# Mutations in a nanobody designed against a Lokiarchaeota PIN domain protein

The target was a putative PIN domain protein from a Candidatus Lokiarchaeota archaeon.

Target sequence: MKNNSIVIDTGVFIEFLEGSELGTKFEQFLLDNSDIYHYLVSPLVETELKYFFCRKLGIDEAILMIDDFLKDFYIYPESELRNEASRLKCLYPISLAVCYSISIATLNSIPVIFKKEKELKEKLEKLTNEAEIRFIEDI

Starting nanobody (binder), numbered sequentially: QVQLVESGGGLVQAEGSLRLSCLVSGDVSRYTMMGWYRQAPGKQREFVARIISDSYTAYADSVRGRFTISKDNSKKTLYLQMGSLQPEDTAVYYCRLRISRGYWGQGTQVTVSS

The two are predicted to dock like this:
């Protein structure tokens, strides 16, 4: 693949950070493709990671850990995403956070990677003409 | 301009223990993420353990409960304490700093005899 950028959504990072089997599969994908990718992240993914880990670590430790982790990633400016995320939210029954992640992909014509979760997979199948949507289970 | 040097590998019998060290040199004042990976002969390099912000750790299922990652910031050294070693732990062990433009050491060989 010659595209050197991908968008990563919250569920993928949770698996990666926790070292689960799916997270290890995603890490292997990164190792196999280590020479080519810029990793783009919605600002809402930052918020979701912080609150998810806050519930496990407490707020101060979660902020510190997620800030350090995200230094390796490009956090896309929220102001550049608003119109596209609004359009996607209007048209599709997906969460606002998912709309922000997909908006990076649509605006840049690059793939976005999600974790397959029960209802999310079915909802995202409706968006295959909007963006190249991938799941960590299938990579 | 960061250099990573692993040491502490060697030959050990099953159920034995080893401690690996990774000395970080160069101008890195803050580590975003550090980890250990391993590559057995004929296999792909795989994740072993990760530490973020001095405190958040994660382990591959195959080593959870047997291995412990830690670091000493004053010595700029990352450690992997390996216990209850088994022959399938035989591999070259690498430390890594960061994910995206990450730095790798040259590796240290661990051989576990049955």
């Amino acid at each position: 693949m010659k595209n050197n950028s991908i968008v990563i959504d919250t569920g993928v990072f949770i698996e990666f950070l926790e070292g689960s089997e799916l997270g290890t599969k995603f890490e292997q994908f990164l190792l196999d493709n280590s020479d080519i990718y810029h990793y783009l992240v919605s600002p809402l993914v930052e918020t979701e990671l912080k609150y998810f880990f806050c519930r496990k670590l407490g707020i101060d430790e979660a902020i510190l850990m997620i800030d350090d982790f995200l230094k390796d990633f490009y956090i896309y400016p929220e102001s550049e995403l608003r119109n596209e995320a609004s359009r996607l939210k209007c048209l599709y029954p997906i969460s606002l956070a998912v709309c922000y992640s997909i908006s990076i992909a649509t605006l840049n014509s690059i793939p976005v990677i999600f974790k397959k979760e029960k209802e999310l997979k079915e909802k995202l199948e409706k968006l295959t003409n909007e963006a190249e949507i991938r799941f960590i289970e299938d990579i | 301009q960061v250099q990573l040097v692993e040491s502490g590998g060697g030959l050990v019998q099953a159920e034995g223990s080893l401690r690996l060290s990774c000395l970080v040199s160069g101008d890195v004042s803050r580590y975003t993420m550090m980890g250990w990976y391993r590559q057995a002969p004929g296999k792909q390099r795989e994740f072993v353990a990760r530490i973020i912000s001095d405190s958040y750790t994660a382990y591959a299922d195959s080593v959870r409960g047997r291995f412990t990652i830690s670091k000493d910031n004053s010595k700029k050294t990352l450690y992997l304490q390996m216990g209850s070693l088994q022959p399938e732990d035989t591999a070259v062990y690498y430390c890594r700093l960061r994910i995206s433009r990450g730095y790798w050491g040259q590796g240290t060989q661990v051989t576990v005899s049955s």

All structures and binding outcomes were computed, and none was measured experimentally.

## T32F/M33W/R98N

T32F/M33W/R98N gave a predicted loss relative to the starting design, which was retained. Binder Phe32 lay against target Asp68 as threonine had, while Trp33 contacted target Phe16 instead of Phe69. In CDR3, the uncharged Asn98 could not keep arginine's salt bridge to target Asp72, a possible contributor to the loss.

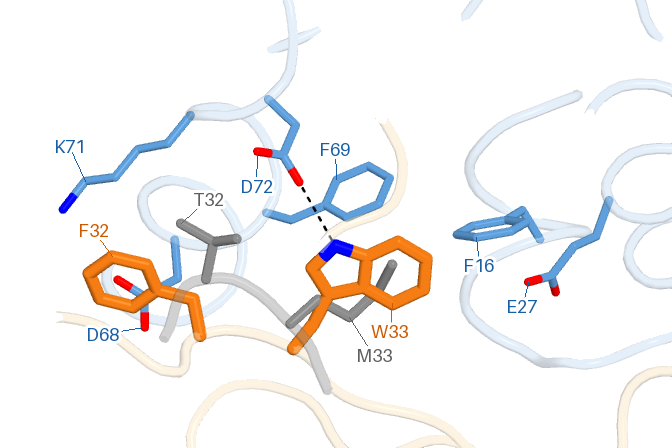
T32F and M33W near target Phe16, Asp68 and Phe69, with old side chains gray, new ones orange and target residues blue. Only one of the repeated predictions is pictured each time, with dashes for its possible hydrogen bonds; the description keeps to bonds found in a majority of the models.

## R30S/T32S/R101D

With R30S/T32S/R101D, predicted binding was essentially unchanged, and the starting design was kept. Ser30 in CDR1 removed a positive charge near target Lys71, and Ser32 preserved the contact with target Asp68. Binder position 101 made no persistent contact before or after.

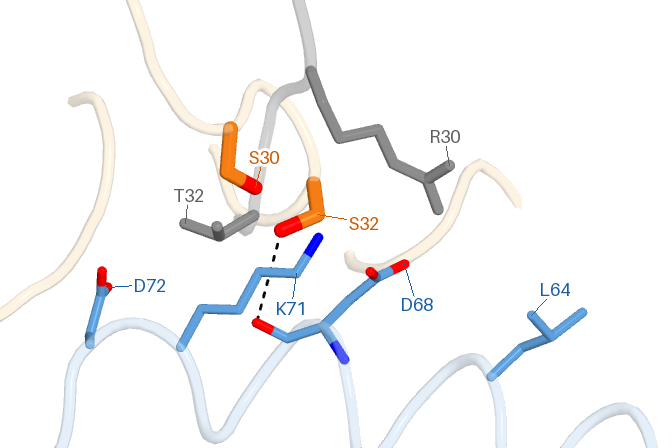
T32S and R30S near target Asp68 and Lys71.

## A58N/R96M/S100T

A58N/R96M/S100T was predicted to be neutral and was not adopted. Binder Asn58 traded contact with target Glu18 for a hydrogen bond to the Leu17 backbone, and Met96 gave up a marginal contact with target Leu31. Thr100 extended its reach from target Tyr39 to Asp72 and Phe73, but binder Ile99 lost target Phe69, so these changes may have cancelled.

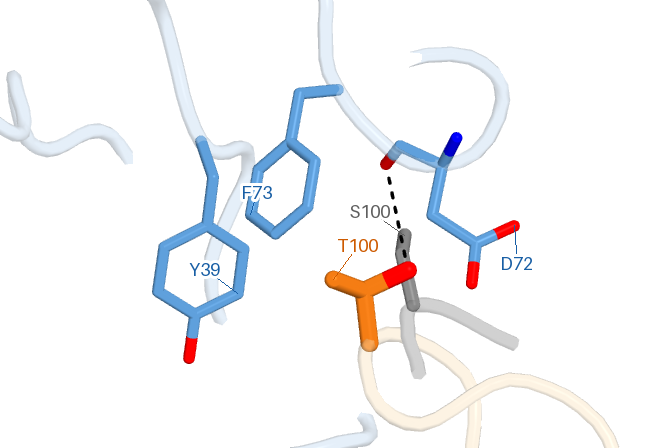
S100T with target Tyr39, Asp72 and Phe73.

## M33V/R50G/Y56L

Predicted affinity decreased sharply with M33V/R50G/Y56L, which was discarded. No reliable complex was modelled. In the starting design, binder Arg50 had formed a salt bridge with target Glu27 and a hydrogen bond to the Phe16 backbone. Its CDR2 neighbor Tyr56 had nestled among target Leu17, Phe53, Leu57 and Met65, and Met33 had touched target Phe69. Shrinking all three side chains probably removed too much of the interface.

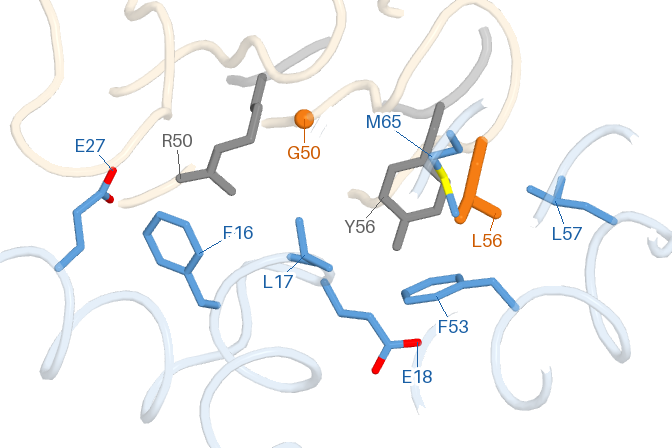
Y56L and R50G with target Phe16, Leu17, Glu27 and Phe53.

## R30W/Y56D/R98K

R30W/Y56D/R98K produced a large predicted loss and was rejected. Its binding mode was too uncertain to assign contacts. Placing a charged aspartate in the hydrophobic site of binder Tyr56 was a plausible cause, although the other mutations may have contributed.

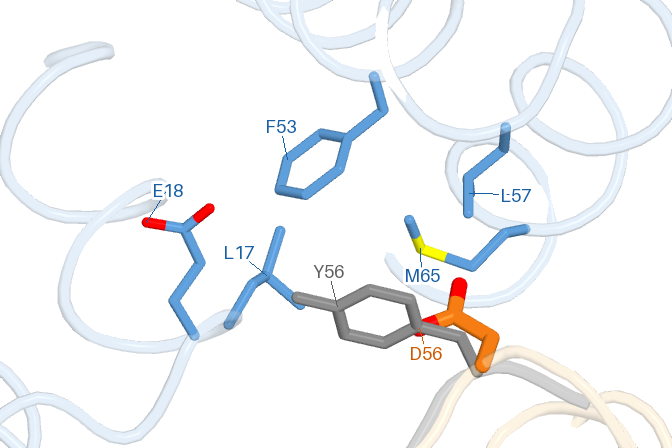
Y56D overlaid on the earlier design's pose, near target Leu17, Phe53, Leu57 and Met65.

## M33N/R50I

M33N/R50I was computed to be unfavorable and was dropped. Binder Asn33 only grazed target Phe69, and Ile50 lacked arginine's polar bonds to target Phe16 and Glu27. Binder Arg98 switched its salt bridge from target Asp72 to Glu27, while Ile99 lost target Phe16 and Phe69. The switch apparently did not compensate for the poorer packing.

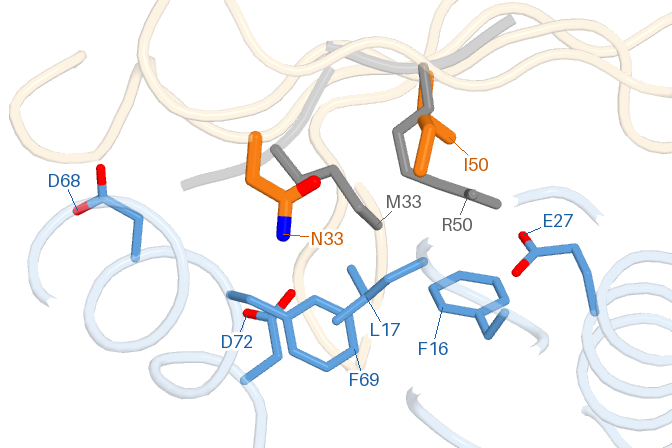
R50I and M33N near target Phe16, Glu27 and Phe69.

## R30E/R50F/R96W

Predicted binding was strongly reduced by R30E/R50F/R96W, so the starting design remained. Binder Phe50 rested on target Leu17, Glu30 made no lasting contact, and Trp96 merely brushed target Glu27. The result suggested that nonpolar bulk could not replace the charge and hydrogen bonding of binder Arg50.

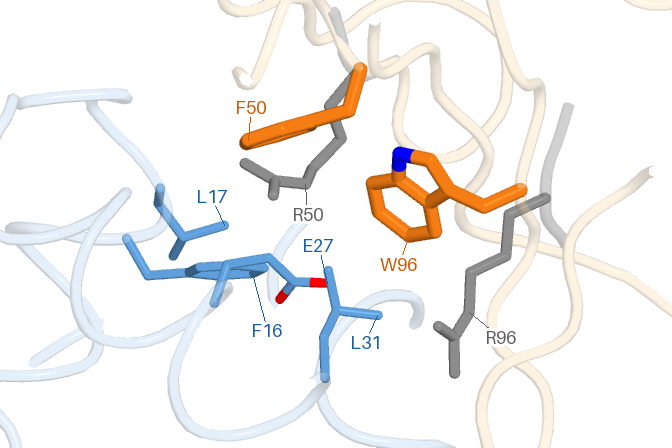
R50F and R96W near target Phe16, Leu17, Glu27 and Leu31.

## S53E/R96D

S53E/R96D was predicted to be deleterious and was not kept. Binder Ser53 had hydrogen-bonded to target Asp68 and the Leu64 backbone. Glu53 lost these bonds and sat close to target Glu61, where repulsion was likely. Binder Asp96 had no stable contact.

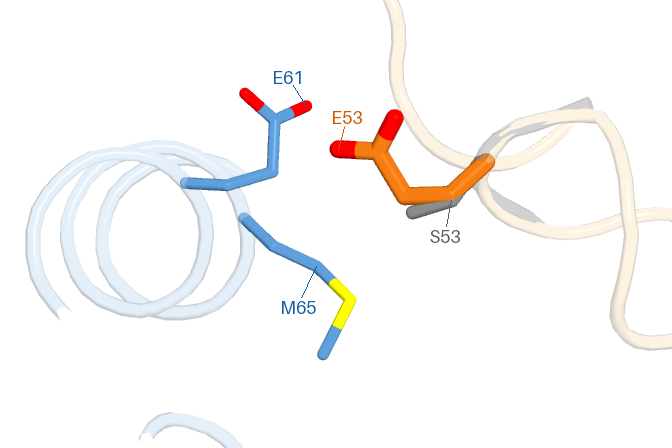
S53E near target Glu61 and Met65, with the old binder overlaid on the new pose.

## R50E/Y56F

A large predicted loss followed R50E/Y56F, and the candidate was set aside. It yielded no dependable pose. Binder Glu50 reversed the charge that had paired with target Glu27, which probably created repulsion. Phe56 also lacked the tyrosine hydroxyl, the likely hydrogen-bond donor to the target Leu17 backbone.

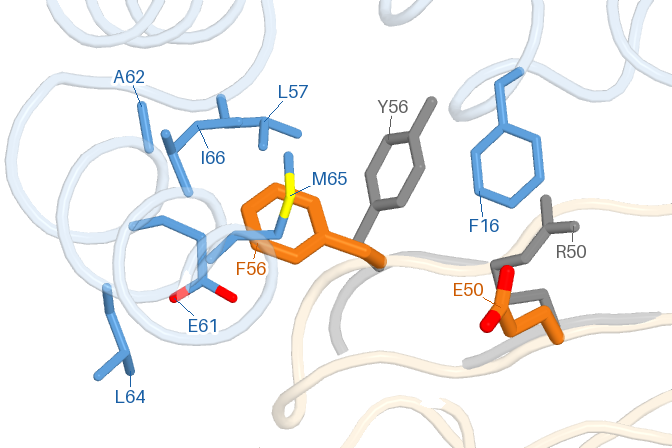
Y56F and R50E overlaid on the earlier design's pose, with target Phe16, Leu57 and Met65.

## T32N/R50V/I52V

T32N/R50V/I52V was computed to be highly unfavorable and was rejected. Binder Asn32 scarcely reached target Asp68, and Val52 kept target Met65 but lost Phe69. Val50 made none of arginine's polar bonds. Binder Arg96 paired with target Glu27 instead, suggesting again that another arginine could not stand in for Arg50.

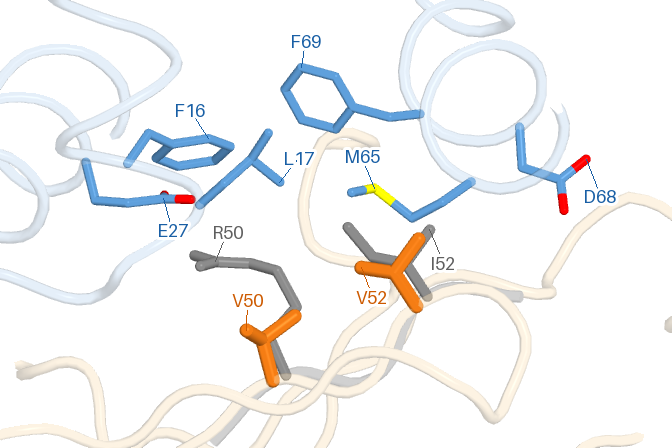
I52V and R50V near target Phe16, Glu27, Met65 and Phe69.

## S55V/S100I

Predicted affinity increased with S55V/S100I, which became the best design so far. Binder Ser100 had packed only against target Tyr39, whereas Ile100 also reached Leu30, Asp72 and Phe73. Val55 made fuller contact with target Glu61, and binder Arg101 gained a hydrogen bond to the backbone of target Tyr37. Covering more nonpolar surface probably helped, although neither mutation was tested alone.

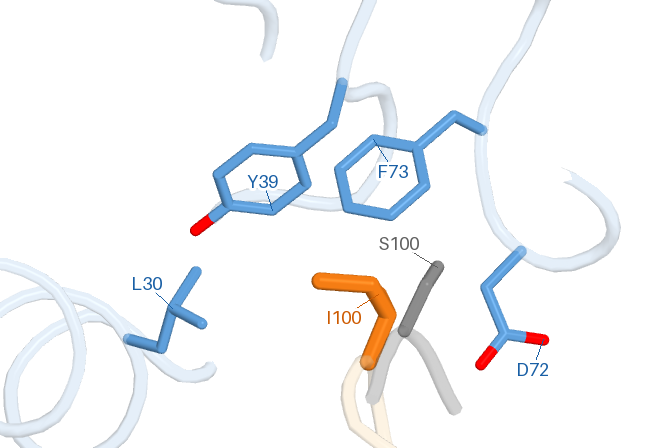
S100I with target Leu30, Tyr39, Asp72 and Phe73.

## S29K/M33L/I52V

Adding S29K/M33L/I52V gave a predicted gain, and all three mutations were carried forward. Binder Leu33 contacted target Phe16 as well as Phe69, so its branched side chain may have fitted this aromatic pair better than methionine. Val52 stayed on target Met65, and Lys29 remained outside the interface. Binder Val55 gained target Met65, while Tyr56 lost its hydrogen bond to target Leu17.

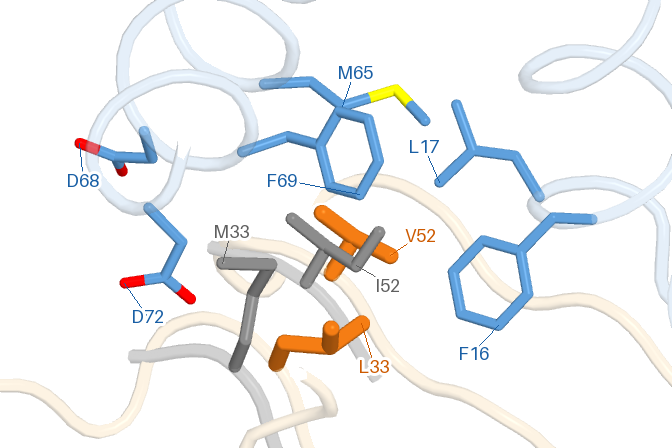
M33L and I52V near target Phe16, Met65 and Phe69.

## Y56W/R96W/R101V

Against the best design so far, Y56W/R96W/R101V greatly reduced predicted binding and was discarded. Binder Trp56 kept the contacts with target Phe53, Leu57 and Met65, added Lys56 and hydrogen-bonded to the Leu17 backbone. Trp96 made no consistent contact, and Val101 lost the interactions with target Tyr37. These contacts did not explain the size of the loss.

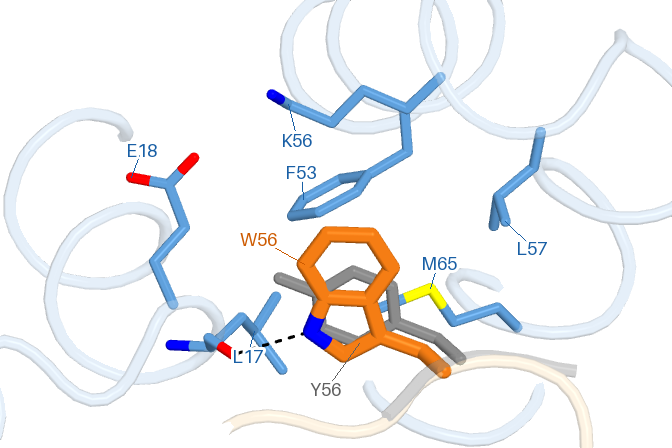
Y56W with target Leu17, Phe53, Lys56, Leu57 and Met65.

## Y56G/I99L/I100L

Y56G/I99L/I100L led to a predicted loss and was not adopted. Both CDR3 leucines preserved the isoleucines' packing, but Gly56 vacated the site formed by target Phe53, Leu57 and Met65, the likeliest cause. The pose shifted, separating binder Val52 from target Met65 and breaking the hydrogen bond between binder Ser53 and target Asp68.

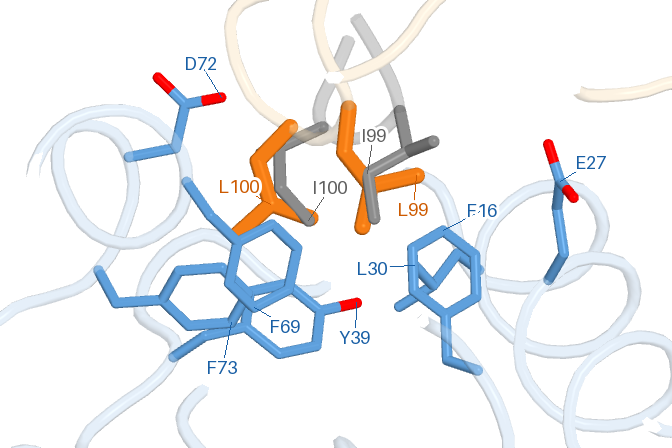
I100L and I99L with target Phe16, Leu30, Tyr39 and Phe73.

## R30S/R101N

R30S/R101N left predicted binding about the same and was not carried forward. Binder Arg30 had by now formed a salt bridge with target Asp72, which serine lost, and Asn101 no longer engaged target Tyr37. Both arginines therefore appeared dispensable.

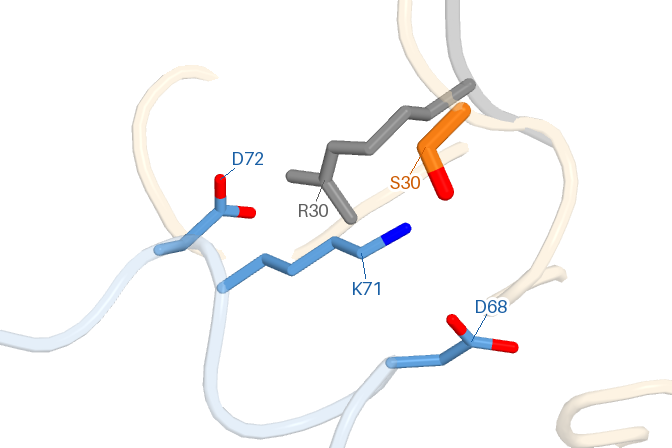
R30S near target Asp68, Lys71 and Asp72.

## V55F/Y56F/I99L

V55F/Y56F/I99L was predicted to be neutral, so the best design so far stood. In a shifted pose, binder Phe56 contacted target Leu17, Glu18 and Phe53, while Phe55 took over target Leu57. Leu99 kept target Phe16 and Leu30. Phenylalanine was thus tolerated at binder position 56 here, which pointed to R50E as the likelier problem in R50E/Y56F.

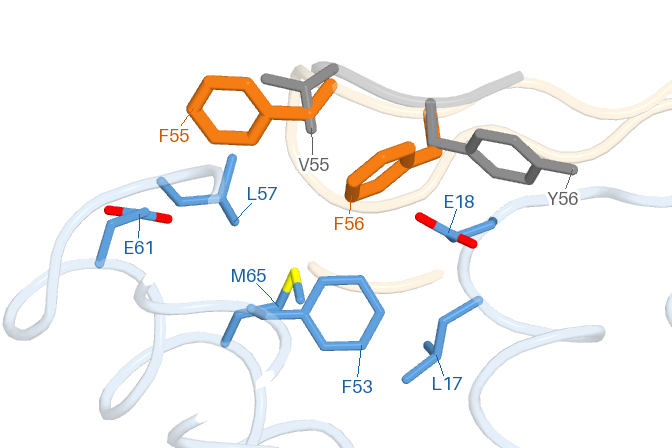
Y56F and V55F near target Leu17, Phe53, Leu57 and Glu61, with the old binder overlaid on the new pose.

## Y59F/I100N/R101Y

Predicted affinity decreased with Y59F/I100N/R101Y, which was dropped. Binder Asn100 retained only target Tyr39, giving up Leu30, Asp72 and Phe73. Tyr101 lost target Tyr37, and Phe59 stayed outside the interface. Since Arg101 had seemed dispensable, the polar side chain at binder position 100 was the more probable cause.

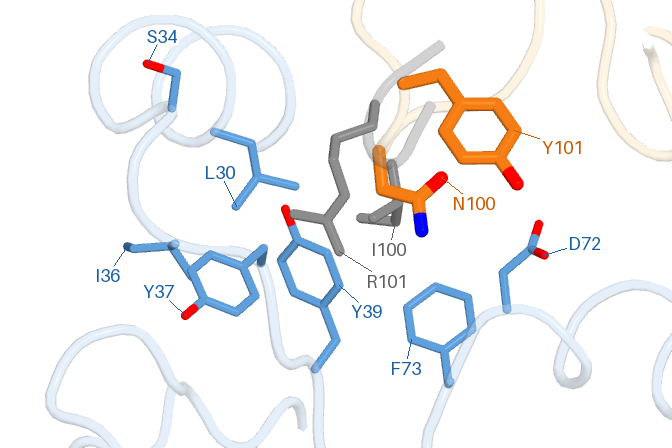
I100N and R101Y near target Leu30, Tyr37, Tyr39 and Phe73.

## R30N/Y31I/I99L

R30N/Y31I/I99L improved predicted binding and was adopted. Binder Leu99 added target Phe69 to Phe16 and Leu30, and Tyr56 regained its hydrogen bond to the target Leu17 backbone. Asn30 gave up the salt bridge to target Asp72, and Ile31 made no regular contact. Closer hydrophobic packing may have helped, but I99L had also appeared in neutral and unfavorable candidates and could not be credited alone.

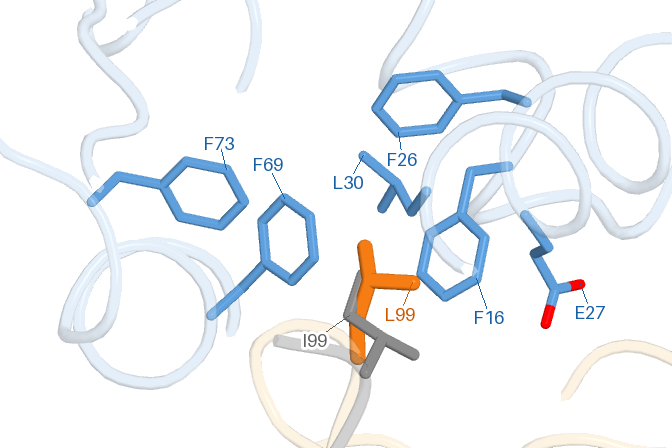
I99L with target Phe16, Leu30 and Phe69.

## Final design and target preferences

The last candidate was the best overall, with a confidently modelled interface and a large predicted gain over the start. It carried S29K/R30N/Y31I/M33L/I52V/S55V/I99L/S100I.

Final sequence: QVQLVESGGGLVQAEGSLRLSCLVSGDVKNITLMGWYRQAPGKQREFVARIVSDVYTAYADSVRGRFTISKDNSKKTLYLQMGSLQPEDTAVYYCRLRLIRGYWGQGTQVTVSS

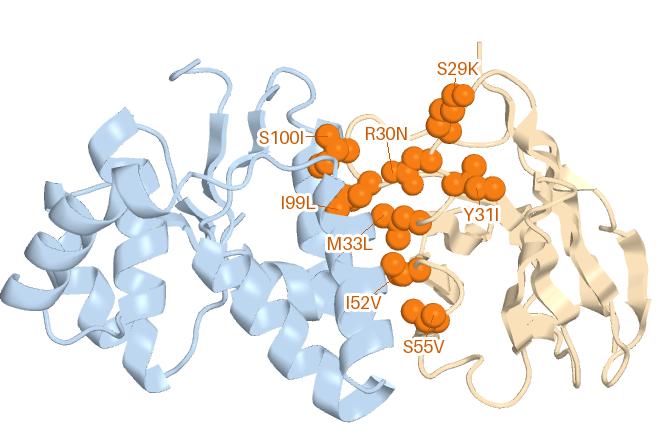
The final complex, with the target pale blue, the binder pale orange and side chains that differ from the start as orange spheres.

The predictions favored aliphatic side chains on the target's hydrophobic surface: binder Leu33 and Leu99 against target Phe16 and Phe69, Ile100 against Tyr39 and Phe73, and Val52 against Met65. Binder position 56 suited tyrosine, or phenylalanine in one background, beside target Leu17 and Phe53. Around this core, the favored designs paired binder Arg50 with target Glu27, Arg98 with Asp72 and Ser53 with Asp68. Binder positions 30 and 101 were more permissive.

Although mutations were always combined, the predictions argued most consistently against replacing binder Arg50. They also disfavored an acidic residue at binder position 53, asparagine at 33 or 100, and glycine, aspartate, leucine or tryptophan at 56.